# Mutations in an antibody Fv against an oyster C1q-like protein

The target is complement C1q subcomponent subunit A-like isoform X1 from Saccostrea cucullata.

Target sequence: MEIQLLKGVRLTDDVSPELESNSADKAHETVSSQKSTELLNASANLTRRILRKDRSISPGSVQMTHRIGLTAYRDSNDPVVPRETLIFNHVLTNTGNRYNHYTGVFSADQDGLYVFYFGLECKGAKIQAEIVNDNVAFGFVYCDATSGGYHNSGEMVVREIFSGTSVWVRVVSSSDHNKNTLGDKTIFTGFLLY

Starting heavy chain (HC) and light chain (LC), each numbered sequentially: VH: EVQLVESGGGLVQPGRSLRLSCAASGFIFSFFSMHWVRQAPGKGLEWVSGISPSGRNTDYADSVKGRFTISRDNAKNSLYLQMNSLRAEDTALYYCAKEPHYDRSTGEFNDYWGQGTLVTVSS VL: DIQMTQSPSSLSASVGDRVTITCRASQSFFDYVNWFQHKPGKAPKLLIYGISYLQSGVPSRFSGSGSGTDFTLTISSLQPEDFATYYCQQLDRSLRWTFGQGTKLEIK

Predicted complex (target, then binder):
Amino acid sequence: MEIQLLKGVRLTDDVSPELESNSADKAHETVSSQKSTELLNASANLTRRILRKDRSISPGSVQMTHRIGLTAYRDSNDPVVPRETLIFNHVLTNTGNRYNHYTGVFSADQDGLYVFYFGLECKGAKIQAEIVNDNVAFGFVYCDATSGGYHNSGEMVVREIFSGTSVWVRVVSSSDHNKNTLGDKTIFTGFLLY
Amino acid sequence: EVQLVESGGGLVQPGRSLRLSCAASGFIFSFFSMHWVRQAPGKGLEWVSGISPSGRNTDYADSVKGRFTISRDNAKNSLYLQMNSLRAEDTALYYCAKEPHYDRSTGEFNDYWGQGTLVTVSS
Amino acid sequence: DIQMTQSPSSLSASVGDRVTITCRASQSFFDYVNWFQHKPGKAPKLLIYGISYLQSGVPSRFSGSGSGTDFTLTISSLQPEDFATYYCQQLDRSLRWTFGQGTKLEIK
Repeated sequence: MEIQLLKGVRLTDDVSPELESNSADKAHETVSSQKSTELLNASANLTRRILRKDRSISPGSVQMTHRIGLTAYRDSNDPVVPRETLIFNHVLTNTGNRYNHYTGVFSADQDGLYVFYFGLECKGAKIQAEIVNDNVAFGFVYCDATSGGYHNSGEMVVREIFSGTSVWVRVVSSSDHNKNTLGDKTIFTGFLLY
Repeated sequence: EVQLVESGGGLVQPGRSLRLSCAASGFIFSFFSMHWVRQAPGKGLEWVSGISPSGRNTDYADSVKGRFTISRDNAKNSLYLQMNSLRAEDTALYYCAKEPHYDRSTGEFNDYWGQGTLVTVSS
Repeated sequence: DIQMTQSPSSLSASVGDRVTITCRASQSFFDYVNWFQHKPGKAPKLLIYGISYLQSGVPSRFSGSGSGTDFTLTISSLQPEDFATYYCQQLDRSLRWTFGQGTKLEIK
């Protein structure tokens, strides 16, 4: 049904959810998305690629990088606990659908250099958290609001991320175990640079 | 009903090799790092090696580095330890362990160990 | 890297006693310290995670505290089933685990 895919020739996304590209169990959709650009190359875009001056077409196929971006906030009343994955349930941006707001896990579907930022808004406590890829920490935030009011602390980190691995923010410690000590400006962002 | 079941232990002469296996069930194996911990007779617990969820990253105790190789097969829910150039001091009960994790959905802190497999290195 | 030193190495105590076991890190680190109970022929059993959080199913007579480089496990009223070897464990930011050398708790 080629007629019903009028916008399916766009390079911005795969055209259909029937591949269930957002499913946590369906890693094959990442390969399909990368291959969809082959149709575009054959049909309408040879000259544009040449004129971009940045790539030649490989024999037999063209591989395209999908745009990947995340902005999400944590809006929860739960206390924070060591070794907990923070869930950023209020999603503003999830381009490429790599973030699962129920598990708190960002799943990379392609190799690349990624930029992440995470920030804690803390109140009435000292909180330590880390950002991890494939269970290896590559960034750390310490937020101390024991002097009163709200305090913010954040860290931007850059890392080579491999397809099939995940990134998440994990609690290291909290000085108050009985109430939520993170405000709703607690944020997780990221994007694929290239 | 999480289970970690080690196998492959036994009596072996110094300089020989053994391969330990750990079969995992009752959790999503590929989400977690996995570890080997050993206890020699009359000694304390010693961390031996760890492997990341994807298997791309590994780390080893200095006492075994270069001789032991940790690996995993996520399709078979299995963890392995290849032990080469075995020495008498490698004699121990070897445990398979899952990384500790707090699960918000259940409110439980998950910490799982196998019962161990005995390796004896003796002439 | 980080070493964990437990004190004492062994301890004799009577049922009903209050027992304190200490663990010292060789340098300041993230405060992620666990405590285990280990009995011969069994897998290690987690008691305390994250310095002071009590594991589900562990009796409330067990407690943990500490900060910086110094951490403690306390048993407020020792029971017959508590005679075992106790270990502290530190988790680093990657894949490495470090155990203390253990404290053997024996009946007096």

All structures and binding outcomes here come from computation, and none has been measured.

1. HC Ser54His is predicted to weaken binding greatly, and the starting design stays. In CDR-H2, the serine hydrogen-bonds to target Asp134 through both backbone and side chain. Histidine keeps the backbone bond and reaches the backbone of target Gly164, but its ring only rests against Asp134. The pose shifts and HC Asn57 loses its own bond to that aspartate, suggesting that the larger residue disturbs a shared polar network.

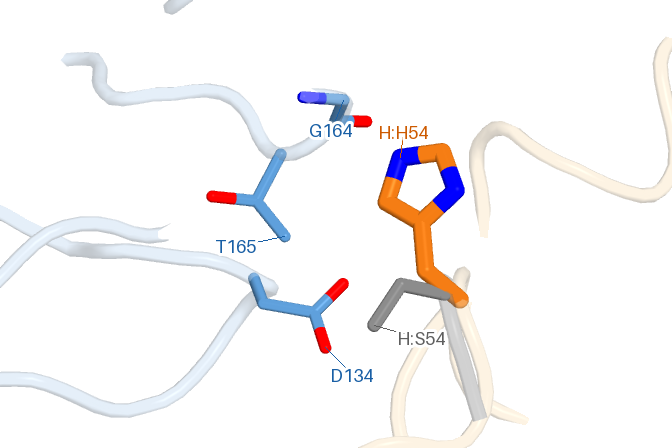
HC Ser54His beside target Asp134, Gly164 and Thr165, with the old side chain gray, the new one orange and target residues blue. These views use one predicted model apiece and draw its polar contacts as dashes; the discussion ignores those that don't recur across predictions.

2. HC His101Asn/LC Phe30Ser is more likely to bind, by the model, and becomes the best design so far. HC residue 101, in CDR-H3, only grazes the target before and after. In CDR-L1, serine gives up the phenylalanine's packing against target Phe140 and Val172, and the pose shifts. These contacts do not explain the gain, and neither mutation can be credited alone.

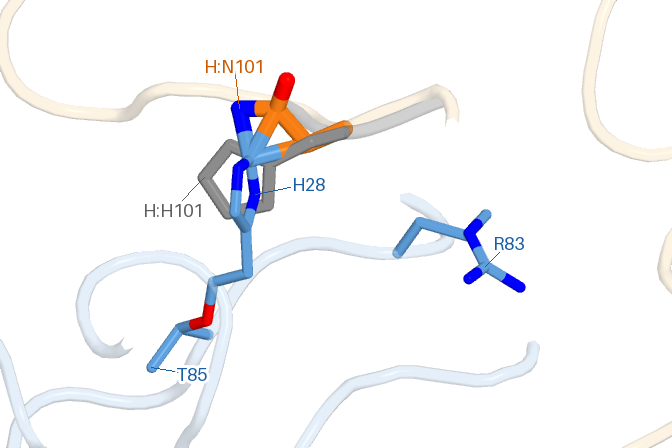
HC His101Asn with target His28, Arg83 and Thr85.

3. HC Phe31Tyr/LC Tyr49His is predicted to be neutral and is not kept. HC residue 31, in CDR-H1, makes no lasting contact in either form, while the LC framework position loses a glancing touch on target Pro82. The pose moves, separating LC Tyr32 from its hydrogen-bond partner, target Glu130, and LC Leu91 from target Arg83, at no evident net cost.

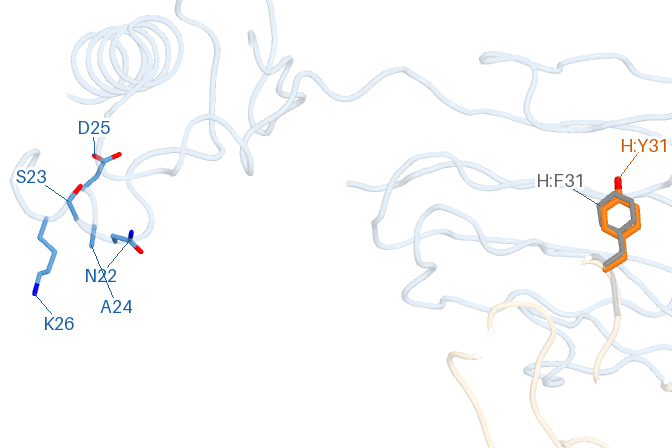
HC Phe31Tyr with the target stretch from Asn22 to Lys26.

4. HC Glu99Asp is predicted to strengthen binding and is carried forward. The CDR-H3 glutamate forms salt bridges with target Arg83 and Arg170 and a hydrogen bond with target Asn135. Aspartate retains only the Arg83 bridge, but the pose shifts and LC Tyr32 gains packing against target Val171. The shorter acid may let the antibody settle better while preserving the charge pair.

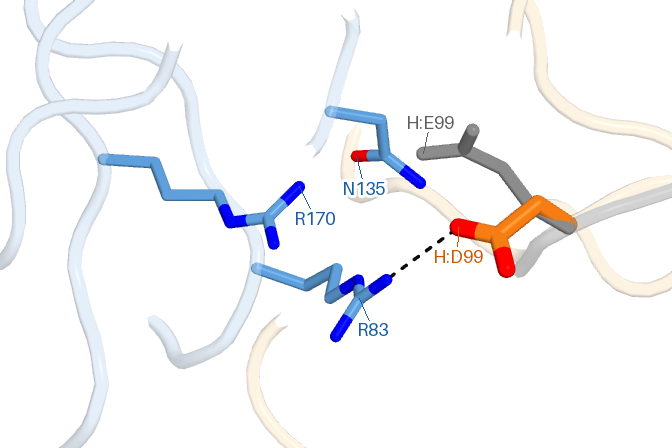
HC Glu99Asp among target Arg83, Asn135 and Arg170.

5. With HC Ser54His/HC Phe109Ile, the antibody is far less likely to bind, by the model, and both mutations are dropped. Isoleucine in CDR-H3 lies against target Arg83 as phenylalanine does. Histidine hydrogen-bonds to target Asp134, but that aspartate loses the backbone bond from HC residue 54, the packing from HC Ser52 and the bond from HC Asn57. The first mutant points to histidine as the likely cause, leaving isoleucine's effect unknown.

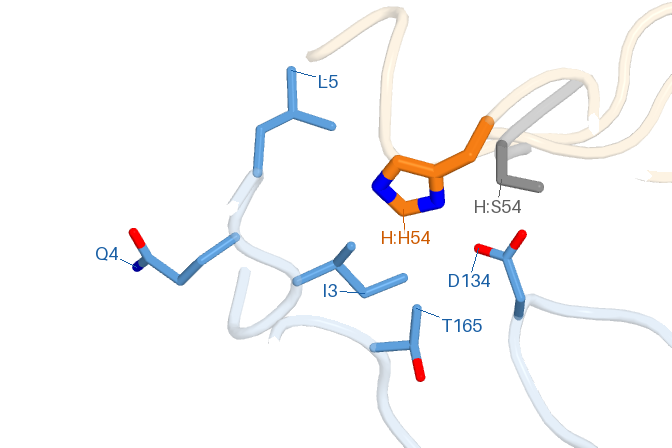
HC Ser54His near target Asp134 and Thr165, with the previous binder overlaid on the new pose.

6. HC Arg104Ser is predicted to be deleterious, so arginine stays. This CDR-H3 residue forms salt bridges with target Asp78 and Glu84 and hydrogen-bonds to the backbone of target Pro79. Serine merely touches Glu84, and probably lacks both the reach and the charge that this acidic loop favors.

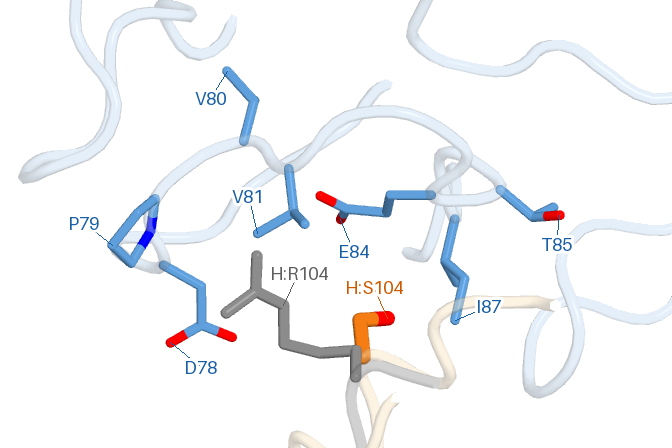
HC Arg104Ser alongside target residues including Asp78, Pro79 and Glu84.

7. LC Gly50Val is predicted to weaken binding and is set aside. Valine in CDR-L2 packs against target Pro82, which glycine only brushes, and LC Tyr53 gains a bond to the backbone of target Ser174. However, LC Tyr32 loses its bond to the target Val171 backbone, and LC Asp31 and HC Asn57 stop packing against target Ser173 and Val136, respectively. Added bulk here seems to unseat contacts elsewhere.

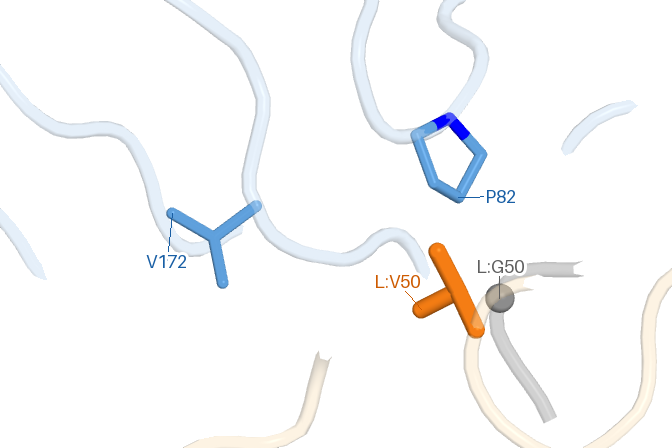
LC Gly50Val with target Pro82 and Val172.

8. The HC Asp99Asn/LC Leu95Val mutant is much less likely to bind, by the model, and is discarded. No reliable pose emerges, so its contacts cannot be read. Asparagine removes the charge that pairs with target Arg83, whereas LC Leu95 in CDR-L3 has no stable contact to lose. The missing charge is the more plausible cause, though the mutations are not tested separately.

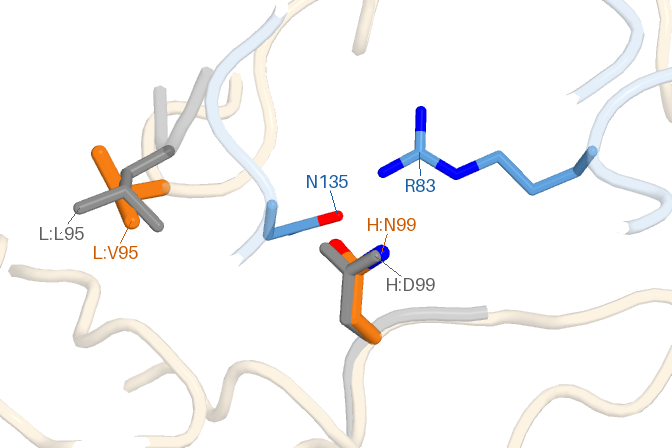
HC Asp99Asn/LC Leu95Val placed on the earlier design's pose, with target Arg83 and Asn135.

9. HC Asn101Trp/LC Tyr53Gln is predicted to be strongly deleterious and is not adopted. The CDR-L2 tyrosine lies against target Val81, Pro82 and His177, while glutamine offers only a hydrogen bond to His177. Tryptophan scarcely reaches target Thr85, and in the shifted pose its neighbors HC Pro100 and HC Tyr102 lose their backbone bonds to target Arg83. Lost aromatic packing, a displaced CDR-H3 or both could be responsible.

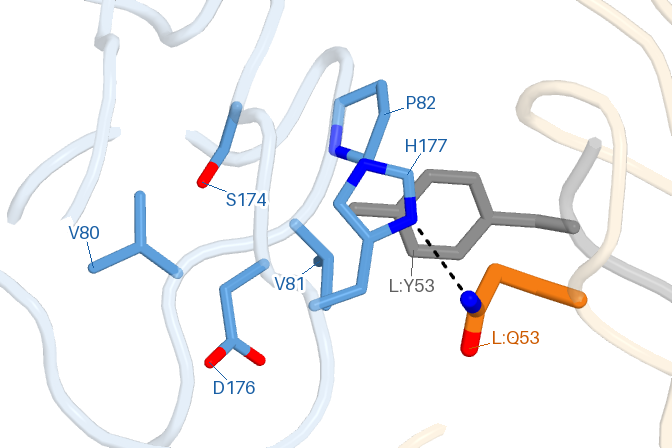
LC Tyr53Gln with target residues including Val81, Pro82 and His177.

10. HC Tyr102Asn is predicted to weaken binding sharply, and tyrosine is retained. In CDR-H3 it packs against target Val81 and Glu84 and pairs backbone to backbone with target Arg83. With asparagine, the pose changes and the residue only skims target Asn135 and Trp168. HC Pro100 and HC Arg104 also lose contacts, so the ring may hold CDR-H3 in register with the target loop.

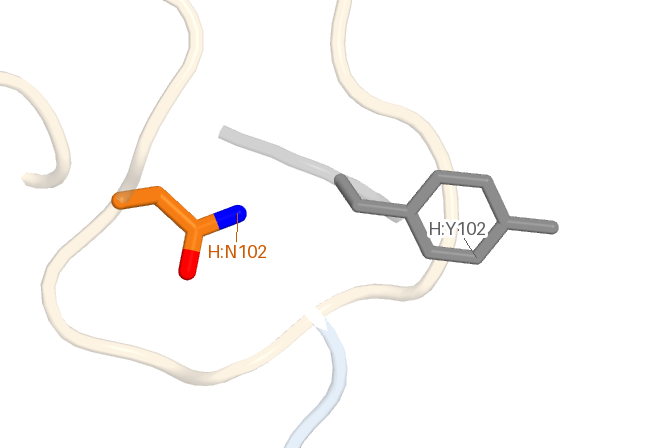
HC Tyr102Asn with the previous binder overlaid on the new pose and no target residue near enough to draw.

11. HC Asp99His makes the antibody far less likely to bind, by the model, so aspartate remains. The mutant cannot be placed on the target with confidence. A bulkier, largely uncharged histidine cannot replace the salt bridge to target Arg83, which supports a preference for an acid here.

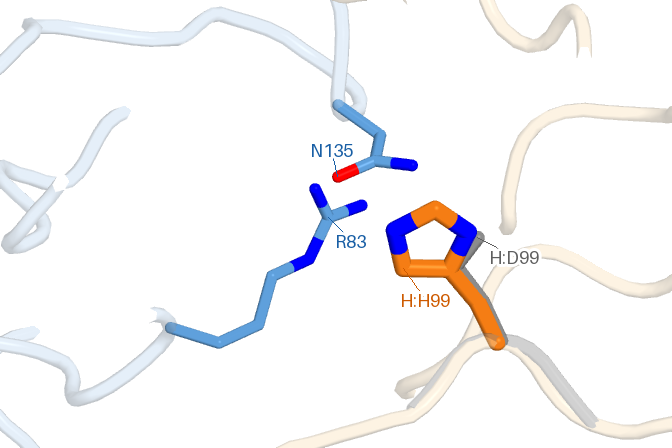
HC Asp99His placed on the earlier design's pose, beside target Arg83 and Asn135.

12. LC Arg93Tyr leaves predicted binding about unchanged and is not carried forward. This CDR-L3 position keeps its backbone bond to target Ala137 and its packing against target Phe140, but loses the salt bridge to target Glu130. That bridge appears dispensable, at least with tyrosine in place.

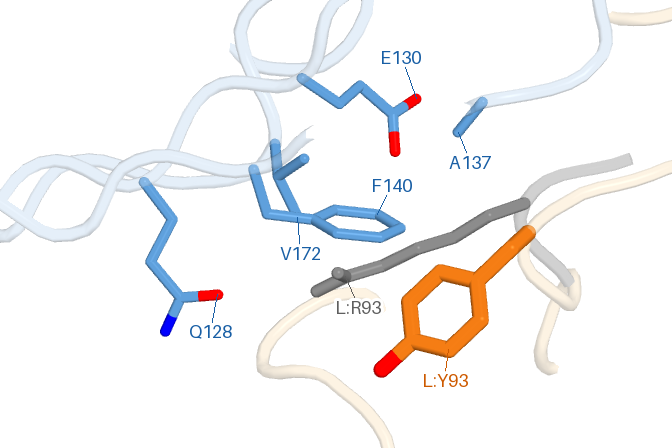
LC Arg93Tyr with target Gln128, Glu130, Ala137, Phe140 and Val172.

13. HC Ser54Lys/LC Arg93Tyr is predicted to be deleterious, and the best design so far stands. Tyrosine again gives up the bridge to target Glu130, here adding contacts with target Gln128 and Val172. Lysine keeps the backbone bond to target Asp134, but the bonds from the serine hydroxyl and HC Asn57 disappear. Since the LC mutation alone is neutral, lysine is the likelier cause.

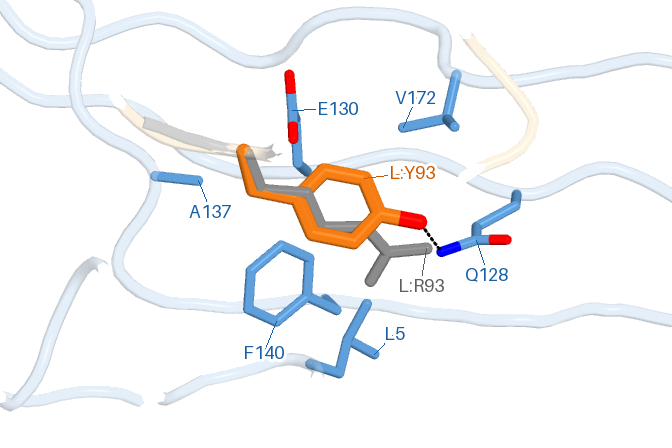
LC Arg93Tyr near target Gln128, Glu130, Ala137 and Phe140, with the previous binder overlaid on the new pose.

14. HC Ser33Tyr/HC Asp99Trp is predicted to weaken binding severely and is rejected. The mutant has no dependable pose. It replaces both the CDR-H1 serine that hydrogen-bonds to target Asn135 and the acid that pairs with target Arg83. Crowding by the large rings may compound the lost charge, but their shares cannot be separated.

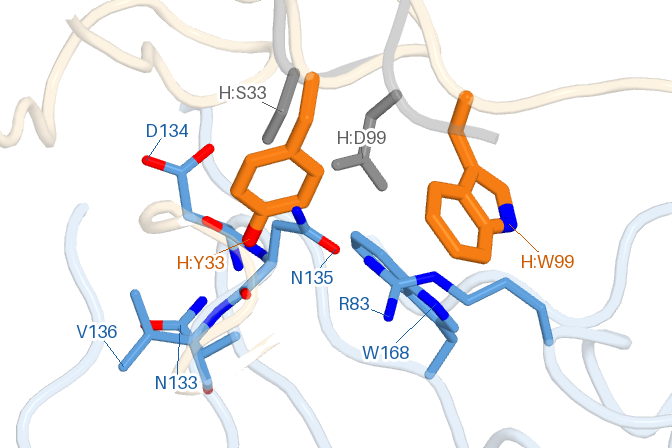
HC Ser33Tyr/HC Asp99Trp placed on the earlier design's pose, with target residues including Arg83, Asn135 and Trp168.

15. HC Arg104Ser/LC Tyr32Asp is less likely to bind, by the model, and is not kept. Serine loses the arginine's hold on target Asp78, Pro79 and Glu84. In CDR-L1, aspartate forms a salt bridge with target Arg83 but gives up the tyrosine's contacts with target Glu130, Arg170, Val171 and Val172. The new bridge does not rescue HC Arg104Ser, which is already unfavorable alone, and the LC mutation's own effect is unclear.

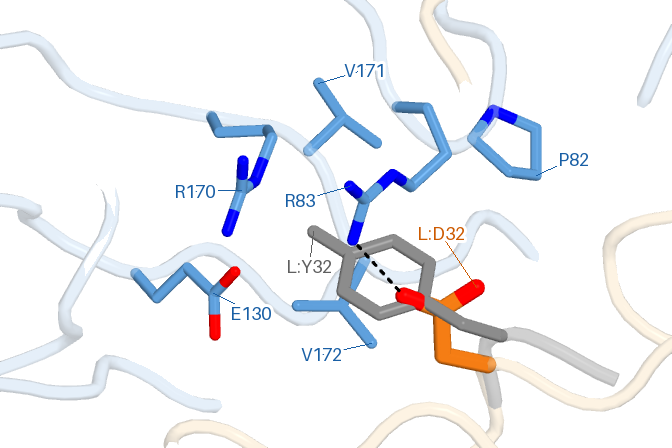
LC Tyr32Asp among target Pro82, Arg83, Glu130, Arg170, Val171 and Val172.

The best design overall carries HC Glu99Asp/HC His101Asn/LC Phe30Ser. By the model, it is far more likely to bind than the starting design, and its interface is predicted with confidence.

Final sequences: VH: EVQLVESGGGLVQPGRSLRLSCAASGFIFSFFSMHWVRQAPGKGLEWVSGISPSGRNTDYADSVKGRFTISRDNAKNSLYLQMNSLRAEDTALYYCAKDPNYDRSTGEFNDYWGQGTLVTVSS VL: DIQMTQSPSSLSASVGDRVTITCRASQSFSDYVNWFQHKPGKAPKLLIYGISYLQSGVPSRFSGSGSGTDFTLTISSLQPEDFATYYCQQLDRSLRWTFGQGTKLEIK

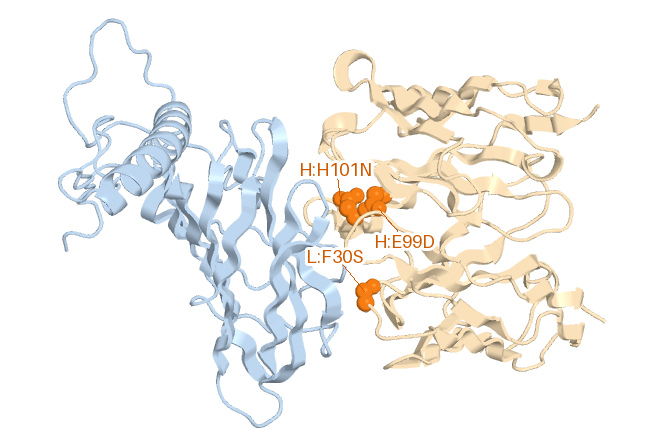
The whole final complex, with the target pale blue, the binder pale orange and side chains that differ from the start as orange spheres.

The predictions favor a binder that surrounds target Arg83 and its loop. A short acid at HC 99 pairs with the arginine, tyrosine at HC 102 lies along the loop, and arginine at HC 104 meets target Asp78 and Glu84. LC Tyr32 and LC Tyr53 add broad aromatic contacts, though neither is mutated alone. At target Asp134 and Asn135, the modelled interface uses small polar side chains: HC Ser54, supported by HC Ser33, Ser52 and Asn57. HC Asn101 and LC Ser30 are favored as a pair, and LC 93 accepts arginine or tyrosine.

The predictions argue against removing the acid at HC 99, putting large residues at HC 54, adding bulk at LC 50, or using short polar residues at HC 102 or HC 104. A new local contact is a poor trade when it disrupts the hydrogen bonds around it.